The target is an HNH nuclease domain-containing protein from Bacillales, with the sequence: MIKIIRTSPPHQFDSEKVKRLTQEYINTKRNVWNLEYIKSALLDMSNSKCIFCECKLGEESKYIEVEHFHPKSLYPEEVLSWTNLLPICKRCNGLKRDHDTKINPIINPTVDEPKDHLFIKDYRYRGLNDIGKRTIKVLQLNDSDRLVLPRFKIGDAIAAAIESLVKVKDKINMDTKIEDENELIGKLRNLLFSCQPDSEYSTICSYALLTDDNYFEVKDYLVHQGLWDLELERLETISLQHSLIRDKINLA

The starting minibinder has the sequence: GKEALRRAYPRVKKKLVDMIILVLRSMKNPRRMNAVLGSGRYKDTVRQVRALLAILKEAGKTNSFFRASYIRLRRRFEYLMSLFREFRAR

All structures and binding outcomes described here are computational predictions, and none has been measured.

The first candidate carries E86D in helix 4 of the binder, where the glutamate forms a salt bridge with target R124. The mutation is expected to leave affinity essentially unchanged, and the starting design remains the incumbent. Aspartate keeps the bridge, which suggests that either acidic side chain is long enough to reach the arginine.

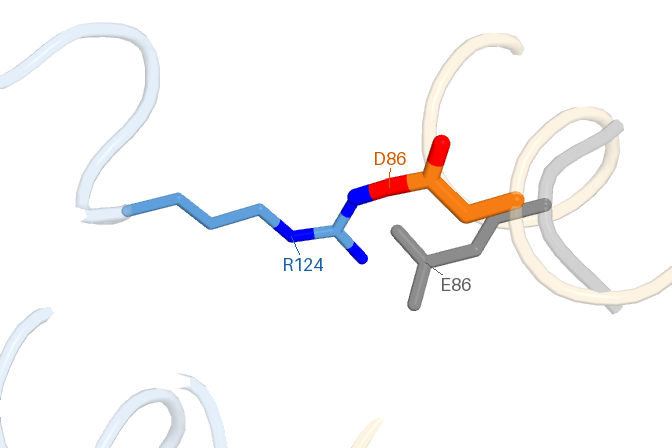
Binder mutation E86D is shown with target R124, with the old side chain in gray, the new one in orange and the target in blue. Only one of the repeated predictions is pictured each time, with dashes for its possible hydrogen bonds; some don't hold up in repeat predictions, and the text doesn't count them.

In helix 1, L24V replaces a leucine that rests against target V148, L149 and F152 and whose backbone hydrogen-bonds to target S144. This mutation is computed to be strongly unfavorable. Valine touches target S144, D145 and L149, but loses V148, F152 and the hydrogen bond. The binder also shifts, gaining contacts through helix 4 while losing others along helix 1. The shorter, β-branched side chain probably cannot span the hydrophobic patch that leucine covers.

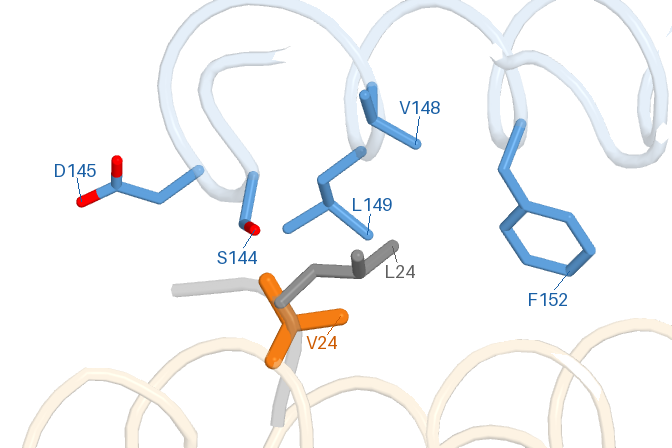
Binder mutation L24V is shown with target S144, D145, V148, L149 and F152.

K28N alters a binder loop lysine that forms salt bridges with target D143 and D145. By the model, this candidate is about as likely to bind as the incumbent, which is retained. Asparagine hydrogen-bonds to target D143, S144 and D145, so neutral polar contacts appear able to stand in for the charge pairs.

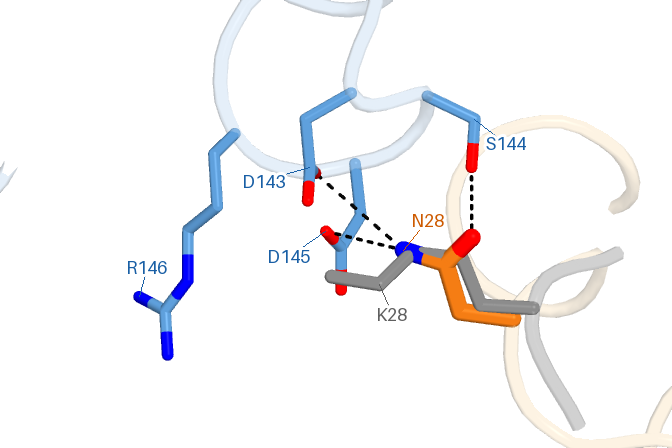
Binder mutation K28N is shown with target D143, S144, D145 and R146.

Y79E removes a helix 4 tyrosine that lies against target D122 and F152 and hydrogen-bonds to the D122 backbone. The mutation is expected to enhance affinity, and the candidate becomes the incumbent. Glutamate still touches D122, but brings two negative charges together, so its own contacts do not explain the result. The benefit may arise elsewhere, since binder R75 gains hydrogen bonds to target T211 and binder L24 settles against target S144.

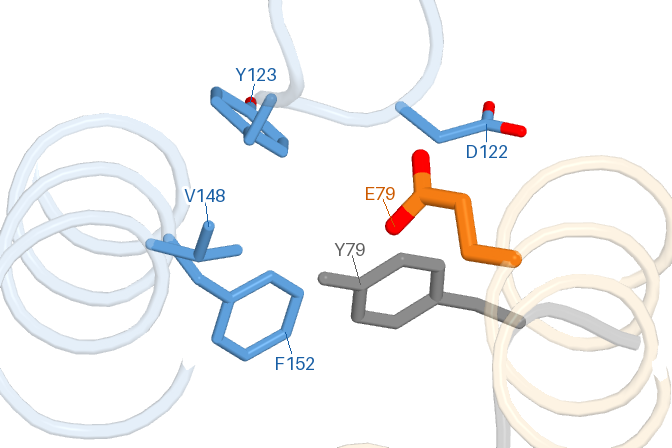
Binder mutation Y79E is shown with target D122, Y123, V148 and F152.

With E79 in place, R67F exchanges a helix 4 arginine that has no persistent contact with the target. The computed effect is neutral, and the mutation is not kept. Phenylalanine finds no lasting partner either, which probably explains why so different a side chain matters so little.

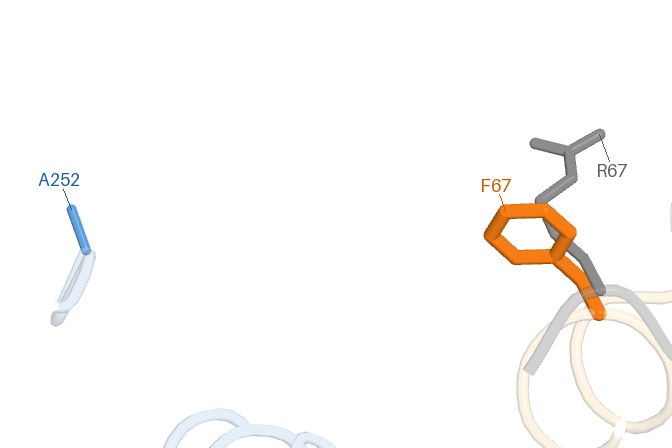
Binder mutation R67F is shown with target A252.

E79K reverses the charge of the binder glutamate that sits against target D122. The model makes this candidate far less likely to bind, and E79 stays. Although its charge complements D122, lysine only grazes that residue. Binder R75 also loses a hydrogen bond and close contact with target T211, and binder L83 parts from target R124. The seating of helix 4 thus seems to matter more here than simple charge matching.

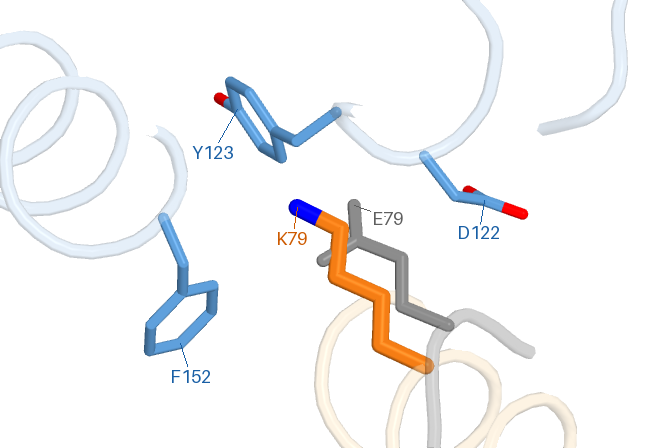
Binder mutation E79K is shown with target D122, Y123 and F152.

In helix 1, R25K replaces an arginine that touches target L149 and lies near the similarly charged target K153. No appreciable change in affinity is expected, so the incumbent stands. Lysine keeps the L149 contact without the close approach to K153, suggesting that this repulsion costs little.

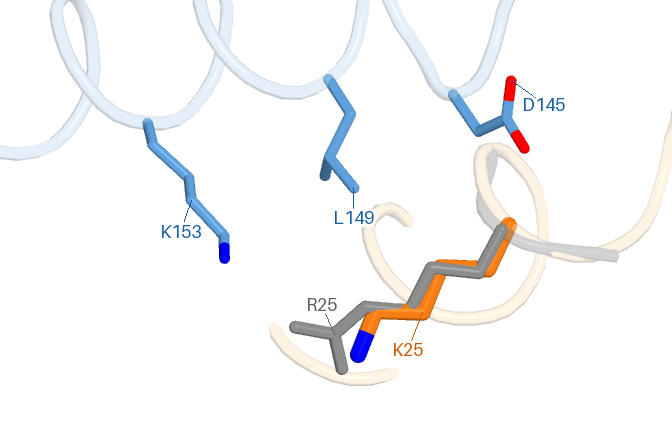
Binder mutation R25K is shown with target D145, L149 and K153.

I71V shortens a helix 4 isoleucine that meets target L251. It is computed to be neither favorable nor unfavorable and is not carried forward. Valine makes no consistent contact with the target, so the interaction with L251 is probably dispensable.

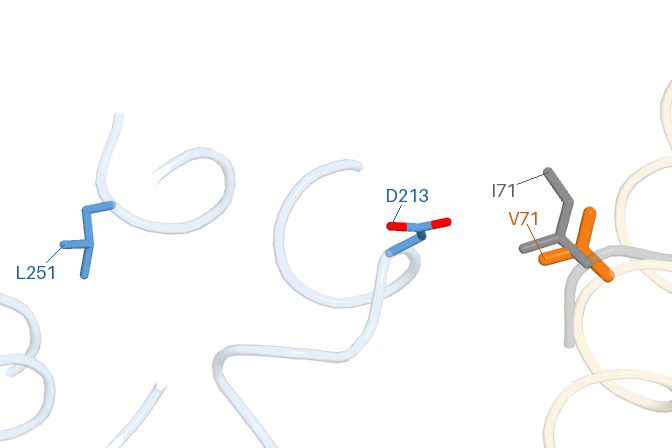
Binder mutation I71V is shown with target D213 and L251.

The next candidate, I20Q, places a polar amide where a helix 1 isoleucine leans on target F152. It is expected to reduce affinity and is set aside. Glutamine still reaches F152, but is presumably a poorer partner for the nonpolar ring and more costly to remove from water. Elsewhere, binder R72 gains a hydrogen bond to target N214, while binder R75 loses contacts with target T211, a loss that may also contribute.

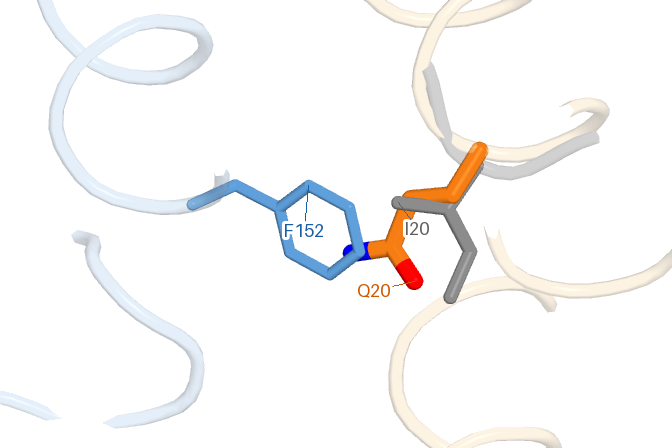
Binder mutation I20Q is shown with target F152.

K28R conserves the charge of the binder lysine that pairs with target D143 and D145 near target R146. This substitution is computed to be unfavorable, and lysine is retained. Arginine preserves both salt bridges and remains close to R146, but no longer fits snugly against D145. Since neutral asparagine is tolerated here, the likelier difficulty is accommodating the bulky guanidinium group.

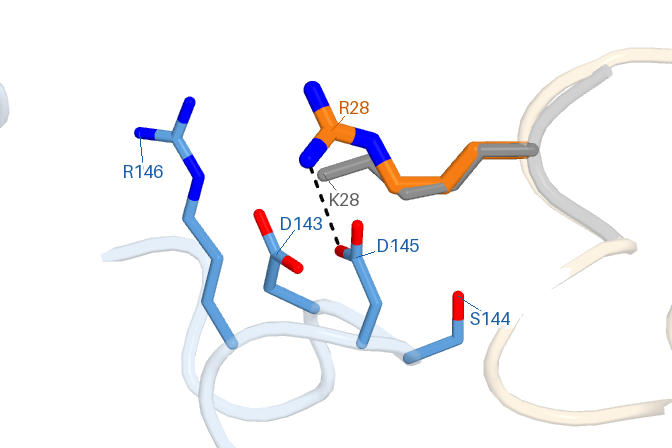
Binder mutation K28R is shown with target D143, S144, D145 and R146.

I71W puts a large aromatic residue in place of the binder isoleucine beside target L251. Binding is about equally likely by the model, and the incumbent is unchanged. Like valine, tryptophan forms no stable contact with the target, suggesting that this position has room to spare and contributes little.

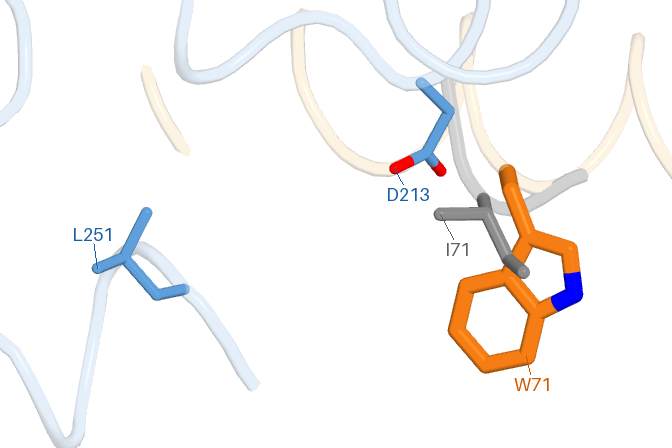
Binder mutation I71W is shown with target D213 and L251.

E79F exchanges the binder glutamate next to target D122 for phenylalanine. The mutation is computed to be favorable, and this candidate takes over as the incumbent. The ring nestles against target D122, Y123 and F152, plausibly adding nonpolar contact while relieving charge repulsion. Unlike the original tyrosine, it has no hydroxyl to accommodate. Other contacts rearrange too: binder Y9 and S64 gain hydrogen bonds to target E163 and D170, respectively, while binder K13 loses its bridge to E163 and binder I21 and L24 draw away from F152.

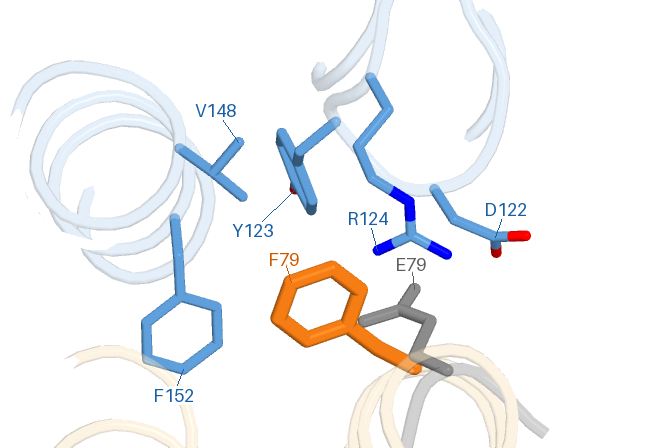
Binder mutation E79F is shown with target D122, Y123, R124, V148 and F152.

On the F79 background, A68L enlarges a helix 4 alanine that touches target V166 and hydrogen-bonds through its backbone to target N214. Reduced affinity is expected, so alanine stays. Leucine keeps the V166 contact but loses the hydrogen bond, and the bonds from binder Y9 and S64 to the target also disappear. The larger side chain may hold closely fitting surfaces apart.

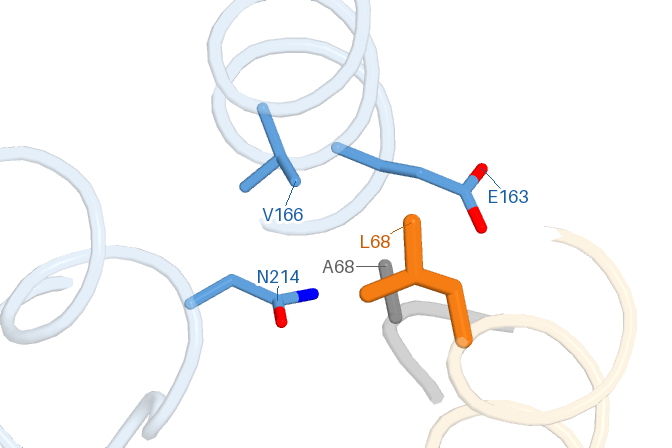
Binder mutation A68L is shown with target E163, V166 and N214.

R72G removes a helix 4 side chain that forms salt bridges with target D156 and E163 and lies along target A159 and A160. By the model, the candidate is more likely to bind, and it becomes the incumbent. Glycine makes only glancing contact with target E163 and N214. Binder S69 also loses a hydrogen bond to E163, and binder R75 a salt bridge with target D212. These losses do not explain the outcome, although removing a bulky residue may let the helix sit more comfortably.

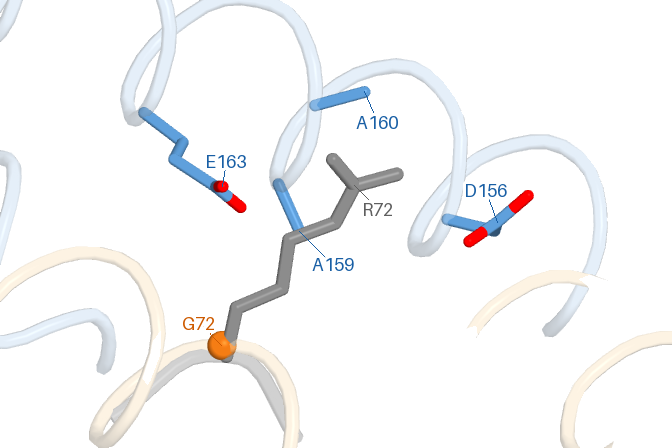
Binder mutation R72G is shown with target D156, A159, A160 and E163.

The best design overall differs from the start by R72G/Y79F, a combination expected to enhance affinity greatly, and its interface is predicted with confidence. Its sequence is: GKEALRRAYPRVKKKLVDMIILVLRSMKNPRRMNAVLGSGRYKDTVRQVRALLAILKEAGKTNSFFRASYIGLRRRFEFLMSLFREFRAR

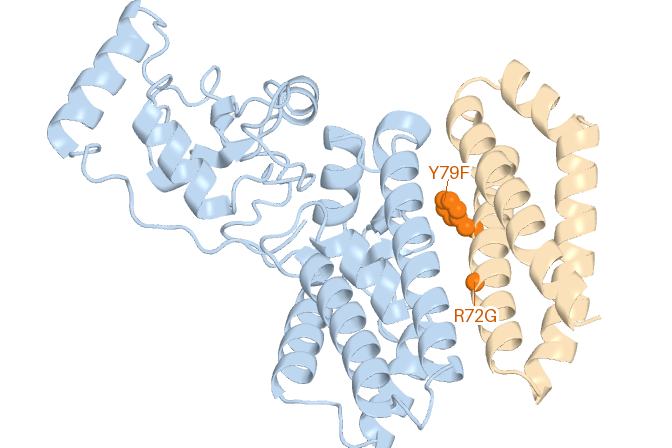
The final complex is shown with the target in pale blue, the binder in pale orange and the side chains that differ from the start as orange spheres.

For this target, the predictions favor a binder that covers the hydrophobic patch of target V148, L149 and F152 with nonpolar side chains, here V17, I20, I21 and L24 of helix 1. In helix 4 they favor phenylalanine at position 79, against target D122, Y123 and F152, together with small residues at positions 68 and 72. Polar contacts surround this core in the model: binder R75 and R76 engage target T211 and D156, respectively, either acidic residue at binder position 86 pairs with target R124, and lysine or asparagine at binder position 28 suits target D143 and D145.

Binder positions 25, 67 and 71 tolerate the substitutions examined. The predictions argue most strongly against valine at binder position 24 and lysine at 79, and also against glutamine at 20, arginine at 28 and leucine at 68. On the whole, they appear to reward a close fit of shape more consistently than the pairing of opposite charges.